Scientist: The target is a bacterial PilZ domain-containing protein: MSVERRQQDRKVLSLKAELVSGKRRYSCFIKNLTAAGAYIETVPSSVPMELSPQSKVELTFQTSAGKVLNLPGVVKWSSADSKSVSRCTNCLGIEILVQSSGLKEFLKTLP

The starting nanobody, numbered sequentially along its chain, is: QVQLVESGGGLVQPGRSLRLSCAASGYTLSNRLVAWYRQAPGKQRELVASIDSGDDTGYADSVKGRFTISRDNGKNTVYLQMNSLKPEDTAVYYCNVLVDDYWGQGTQVTVSS

Predicted complex (target, then binder):
Amino acid sequence: MSVERRQQDRKVLSLKAELVSGKRRYSCFIKNLTAAGAYIETVPSSVPMELSPQSKVELTFQTSAGKVLNLPGVVKWSSADSKSVSRCTNCLGIEILVQSSGLKEFLKTLP
Amino acid sequence: QVQLVESGGGLVQPGRSLRLSCAASGYTLSNRLVAWYRQAPGKQRELVASIDSGDDTGYADSVKGRFTISRDNGKNTVYLQMNSLKPEDTAVYYCNVLVDDYWGQGTQVTVSS
Repeated sequence: MSVERRQQDRKVLSLKAELVSGKRRYSCFIKNLTAAGAYIETVPSSVPMELSPQSKVELTFQTSAGKVLNLPGVVKWSSADSKSVSRCTNCLGIEILVQSSGLKEFLKTLP
Repeated sequence: QVQLVESGGGLVQPGRSLRLSCAASGYTLSNRLVAWYRQAPGKQRELVASIDSGDDTGYADSVKGRFTISRDNGKNTVYLQMNSLKPEDTAVYYCNVLVDDYWGQGTQVTVSS
């Protein structure tokens, strides 16, 4: 098994980001990031989030070097879905759909 | 009116190359996340390559090292260079501006002996 495992409880990573789906934009924080996926905590809002499993999204964030990355992704699970096993009430699991060169370089800079 | 037109598909033998084009009218591609998707018969569309607003590129594992996405802003066109084609690359290829949900009509690529 070659899956990289990380301790997820109370993680220090908290990277400001934006999820875009159609015409809607959701402010969020990336709590965990790998080349293949992201664990996202959305900012609560008065408008219900319209993201469900299989929703296509663009994950946008700025790296420490100032570069903006836009990554194509798909929602794999959502804490708002009753079938979710997340401990977070406003969290999403995102699969990143491509092997991004910029993401690989950014990940090397993380502690 | 936005229009995306894919071209460059065809029938080729395994190991050969094709270059697909996605030309846009009524819309500027240079500052957008543009992606190539493919859909084989009986399968869901899958993303194979993307180029973001800063020209960062990304690829699906199945095509990495063989496919190259690029952009020509002067022609408002995005390309997919497909090298070392395999039978499993057979599909209709679509370009897409992901979050604006604009799609072209697709171009057929068939890789067969």

Colleague: Every structure and binding outcome here is a prediction from a computer model, not a measurement.

Scientist: The first step is S53->L in the binder's CDR2, where serine hydrogen-bonds to target N70 through backbone and side chain. Tighter or looser binding?

Colleague: Looser, as predicted, and no reliable bound arrangement emerges. Leucine has no hydroxyl, so it probably gives up one of those bonds while adding bulk.

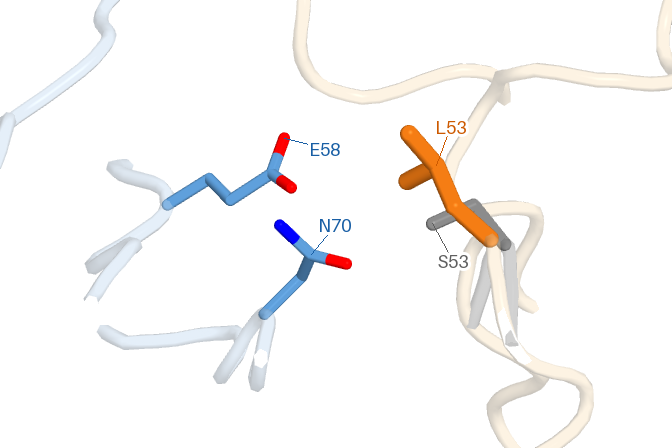
S53->L near target E58 and N70, with the old side chain gray, the new one orange and target residues blue. Only one of the repeated predictions is pictured each time, with dashes for its possible hydrogen bonds; a bond that most other predictions lack is treated as absent in the text.

Scientist: Binder Y59, in CDR2, makes a backbone-to-backbone hydrogen bond with target Q99. With Y59->P, would binding get stronger?

Colleague: No, it is predicted to weaken greatly, with no dependable placement on the target. Proline lacks an amide hydrogen and restricts the backbone, either of which could spoil that pairing.

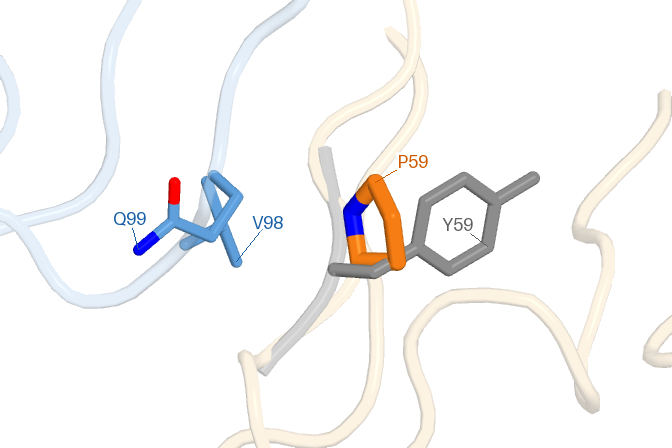
Y59->P laid onto the earlier design's pose, with target V98 and Q99.

Scientist: Binder L98, in CDR3, rests against target K56, E58 and P72. Would you expect L98->V to loosen the hold?

Colleague: No, the modelled hold tightens, making this the best design so far. Valine only grazes target V57, E58 and P72, while binder Y59 and K64 lose their contacts with target Q99. A shorter side chain may let the binder settle differently, but the contacts alone don't explain the gain.

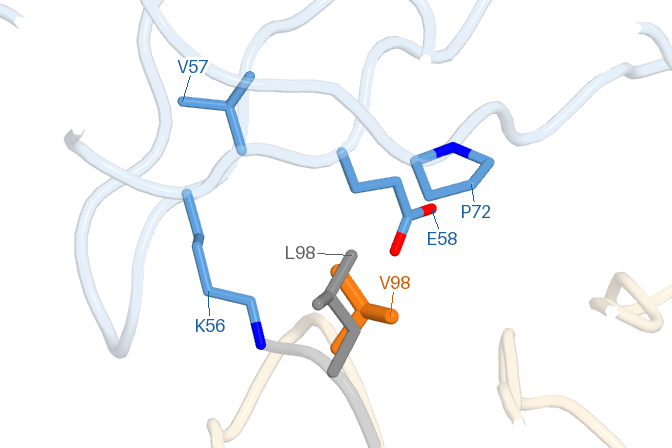
L98->V with target K56, V57, E58 and P72.

Scientist: Keeping that valine, is G54->S bad news for binding? This CDR2 glycine has no lasting contact with the target.

Colleague: Yes, the prediction is bad news, even though serine adds a hydrogen bond to the backbone of target V68. The loop may need a shape that glycine adopts more easily.

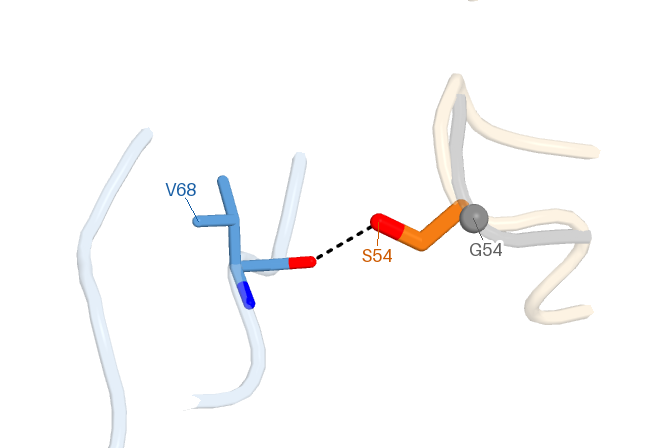
G54->S with target V68.

Scientist: Binder L33, in CDR1, lies against target E58, N70, L71 and P72. Is L33->W tolerated without loss of affinity?

Colleague: No, predicted affinity drops sharply, and the binding position becomes uncertain. Tryptophan's double ring is probably too large for a spot already in contact with the target.

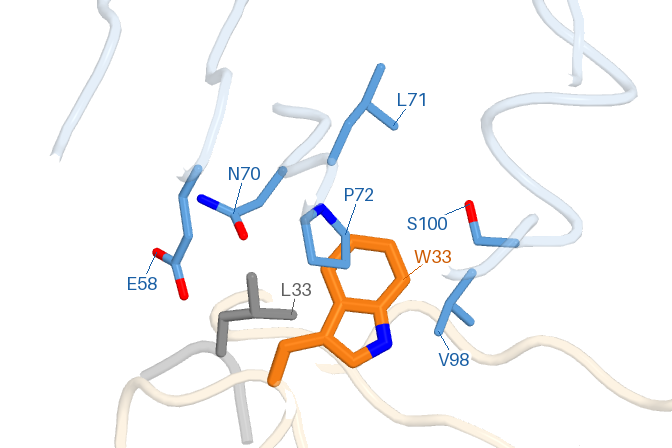
L33->W with target E58, N70, L71, P72, V98 and S100.

Scientist: Binder G58, in CDR2, just brushes target V98, Q99 and S100. Hypothetically, would G58->P make binding worse or better?

Colleague: Much worse in the model, which cannot place the binder confidently. This stretch runs close along the target, and proline's ring may crowd it or distort the binder's backbone.

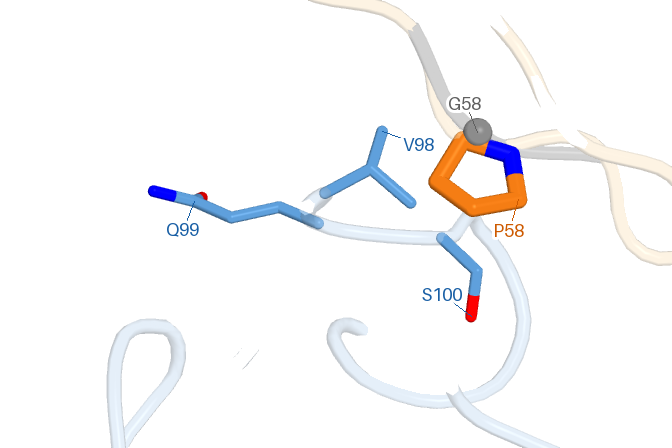
G58->P laid onto the earlier design's pose, with target V98, Q99 and S100.

Scientist: Back in CDR3, binder V98 lightly touches target V57, E58 and P72. Tighter or looser after V98->I?

Colleague: Looser, by prediction. Isoleucine does sit against target P72, so lost packing isn't the explanation. Like leucine, it has one more carbon than valine, and its shape may suit this spot less well.

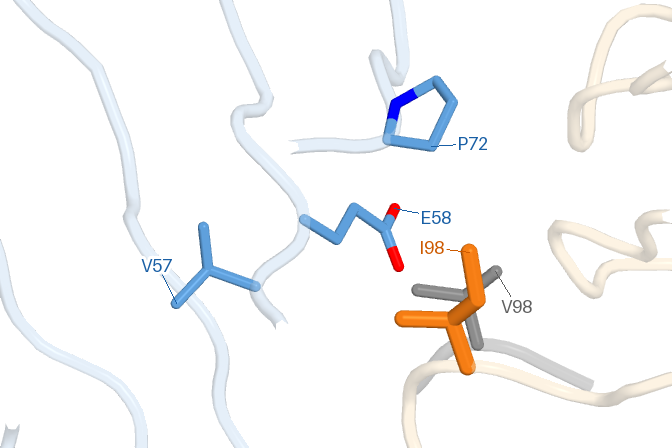
V98->I with target V57, E58 and P72.

Scientist: Binder T57, in CDR2, pairs its backbone with that of target S101. Would T57->S strengthen binding?

Colleague: No, computed binding weakens a great deal. The backbone bond survives, and binder D56 even gains a hydrogen bond to target S101, so the contacts don't account for it. Threonine's branched side chain may help keep this segment extended.

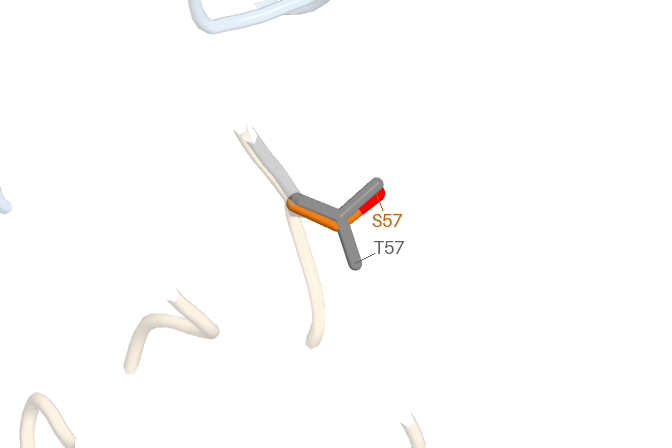
T57->S, with no target residue close enough to be drawn.

Scientist: Binder D56, in CDR2, forms a salt bridge with target K67 and hydrogen-bonds to S100 and the backbone of G102. Would you expect D56->N to loosen the hold?

Colleague: Yes, it loosens in the model. Asparagine touches target G102 and keeps that bond, but loses the links to K67 and S100. Binder R32 also ends up near target R25, positive beside positive. With the shape so similar, losing the negative charge is the likely cause.

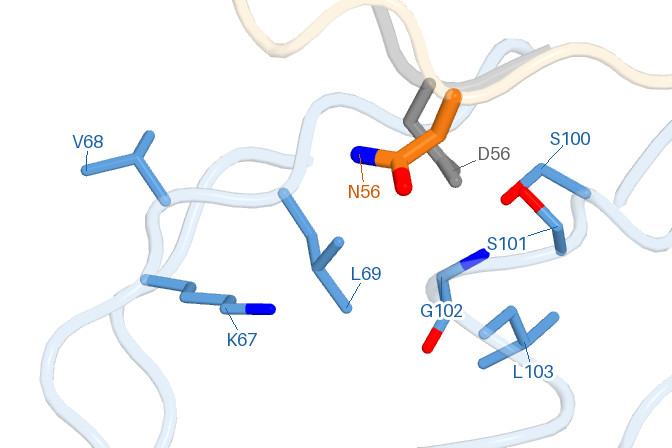
D56->N with target K67, V68, L69 and S100 through L103.

Scientist: Binder L33 still rests on target E58, N70, L71 and P72. Is L33->V bad news?

Colleague: No, it is predicted to be good news, and the best design so far now carries L33->V/L98->V. V33 packs against target E58, N70 and P72, and its backbone gains a hydrogen bond to E58. Binder V98 now rests on target P72, and binder V99 on target V57. A smaller side chain probably lets this face draw closer. That seems to outweigh framework residue L47 leaving target P72 and L97, and binder R32 approaching target R25.

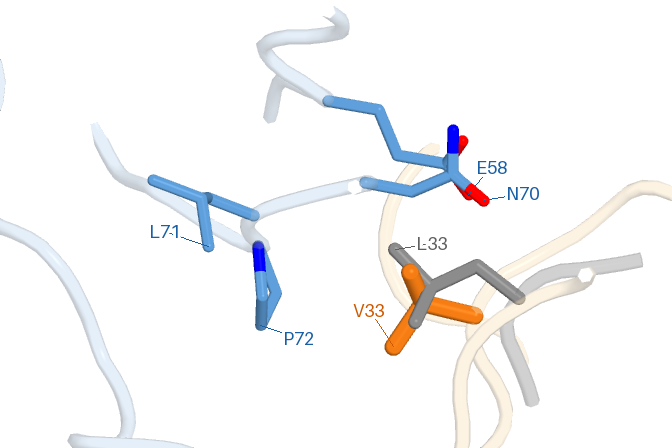
L33->V with target E58, N70, L71 and P72.

Scientist: In that design, binder V98 sits on target P72. Is V98->F tolerated without loss of affinity?

Colleague: Yes, predicted affinity is about unchanged, so valine stays. The ring reaches target K56, P72, G73 and L97, but the wider contact brings no clear benefit. Since isoleucine fared worse in the earlier design, size alone doesn't seem to govern this position.

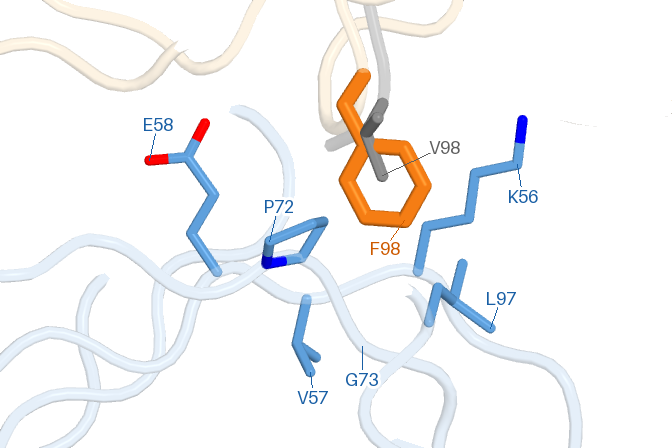
V98->F with target K56, V57, E58, P72, G73 and L97.

Scientist: Binder D52, in CDR2, lies against target N70 and hydrogen-bonds to its backbone. Would D52->Y make binding worse or better?

Colleague: Far worse, the model says, with no trustworthy docked arrangement. Tyrosine probably cannot reproduce that short-range bond, and its ring needs much more room.

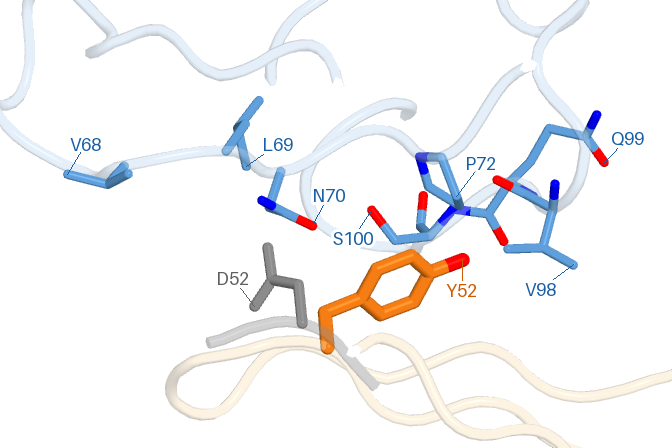
D52->Y with target V68, L69, N70, P72, V98, Q99 and S100.

Scientist: Binder R32, in CDR1, sits near the like-charged target R25. Tighter or looser after R32->K?

Colleague: Much looser, as computed. Lysine makes no persistent contact with the target. Leaving a like charge ought to help if anything, so the contacts don't explain this. Arginine may support the binder's own loop.

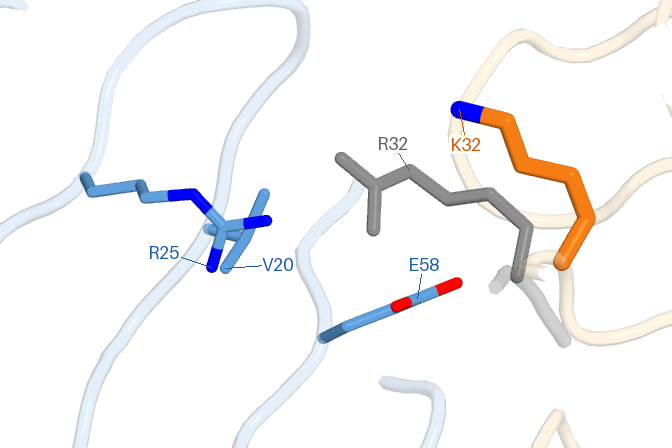
R32->K with target V20, R25 and E58.

Scientist: Binder V33 has its backbone bond to target E58 and packs against E58, N70 and P72. Would V33->K make binding stronger?

Colleague: No, it is expected to weaken severely, and no convincing complex emerges. Lysine might seem a partner for target E58, but it probably forces a long, charged side chain into a tight space. Tryptophan's result also suggests limited room.

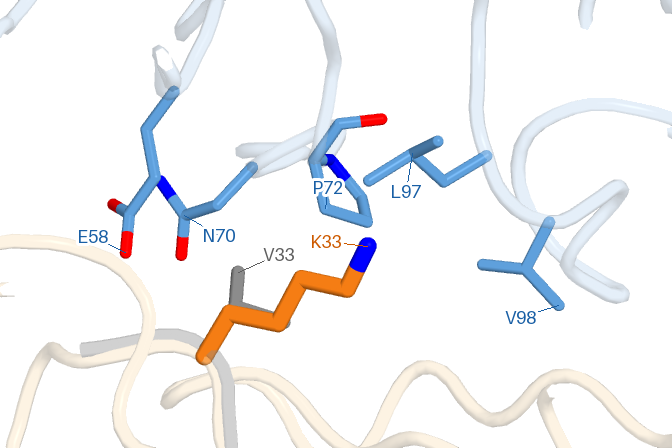
V33->K laid onto the earlier design's pose, with target E58, N70, P72, L97 and V98.

Scientist: Binder G58 still skims target V98, Q99 and S100. Would you expect G58->K to loosen the hold?

Colleague: Yes, the predicted hold loosens greatly, leaving the binder's placement unclear. Proline and lysine are very different, so their similar results suggest there is little room for a side chain here.

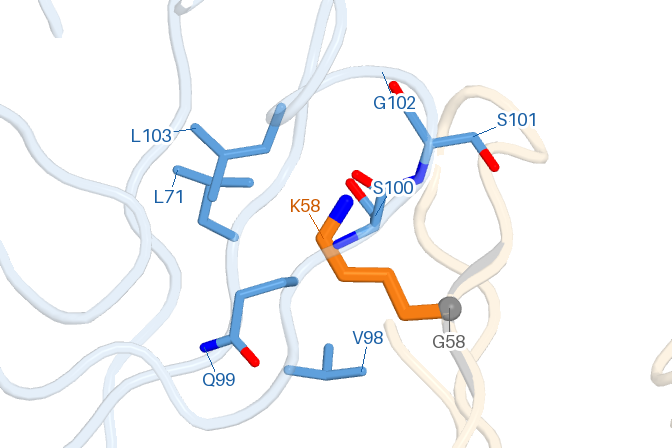
G58->K laid onto the earlier design's pose, with target L71 and V98 through L103.

Scientist: Binder D56 now touches target L69 and hydrogen-bonds to S100 and the backbone of G102. Is D56->I bad news?

Colleague: Yes, very bad news for predicted binding, with no well-defined pose. Isoleucine's side chain cannot make either bond. Asparagine keeps one and suffers less, which fits a need for polar, preferably acidic, chemistry.

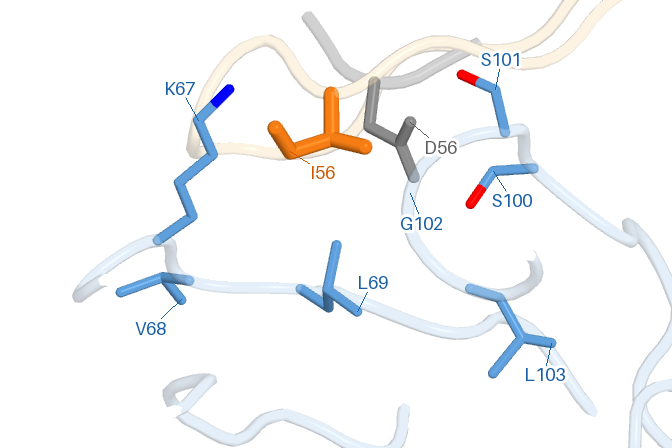
D56->I with target K67, V68, L69 and S100 through L103.

Scientist: Binder S53 retains both hydrogen bonds to target N70. Is S53->F tolerated without loss of affinity?

Colleague: No, modelled affinity falls steeply, and the binder finds no reliable position. Like leucine, phenylalanine replaces a small hydroxyl with hydrophobic bulk, which probably disrupts the bonding to target N70.

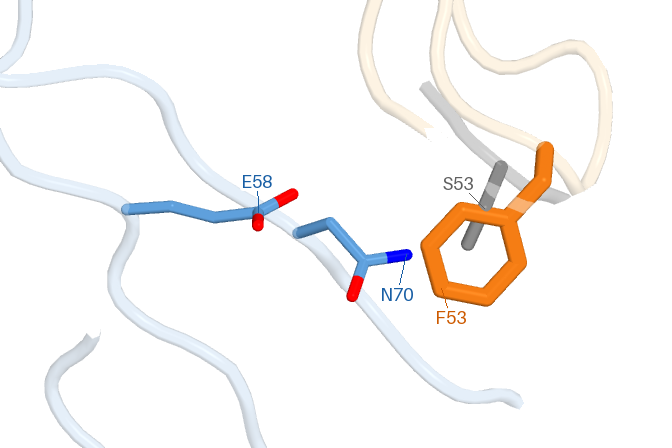
S53->F with target E58 and N70.

Scientist: Which design comes out best overall?

Colleague: The one carrying L33->V/L98->V. It is predicted to bind far better than the start, though its modelled interface is only moderately confident. Its sequence is: QVQLVESGGGLVQPGRSLRLSCAASGYTLSNRVVAWYRQAPGKQRELVASIDSGDDTGYADSVKGRFTISRDNGKNTVYLQMNSLKPEDTAVYYCNVVVDDYWGQGTQVTVSS

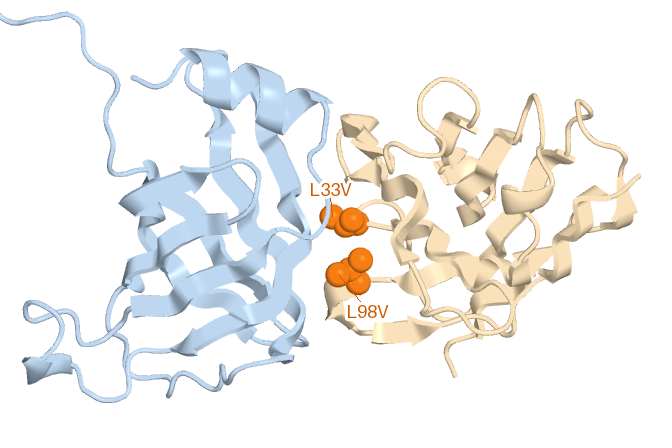
The whole final complex, target pale blue and binder pale orange, with side chains that differ from the start as orange spheres.

Scientist: What does this target want from a binder?

Colleague: The predictions favor compact hydrophobic side chains around target E58 and P72, with valine at binder positions 33 and 98. Phenylalanine is tolerated at 98 but adds nothing clear. Nearby, binder V99 packs against target V20, S21, V57 and E58, and binder D101 forms a salt bridge with target K56, though neither is varied in these steps.

In CDR2, they favor small polar residues: binder D52 and S53 bonding to target N70, and an acidic D56 bonding to target S100 and G102. They also favor keeping binder T57, whose backbone pairs with target S101, along with G54, G58 and R32.

The changes to avoid are large side chains at binder 33, 52, 53 and 58, proline at 58 or 59, and loss of the charge at 56. Even conservative changes at 32 and 57 are predicted to be costly, and an extra contact is no guarantee of a better design.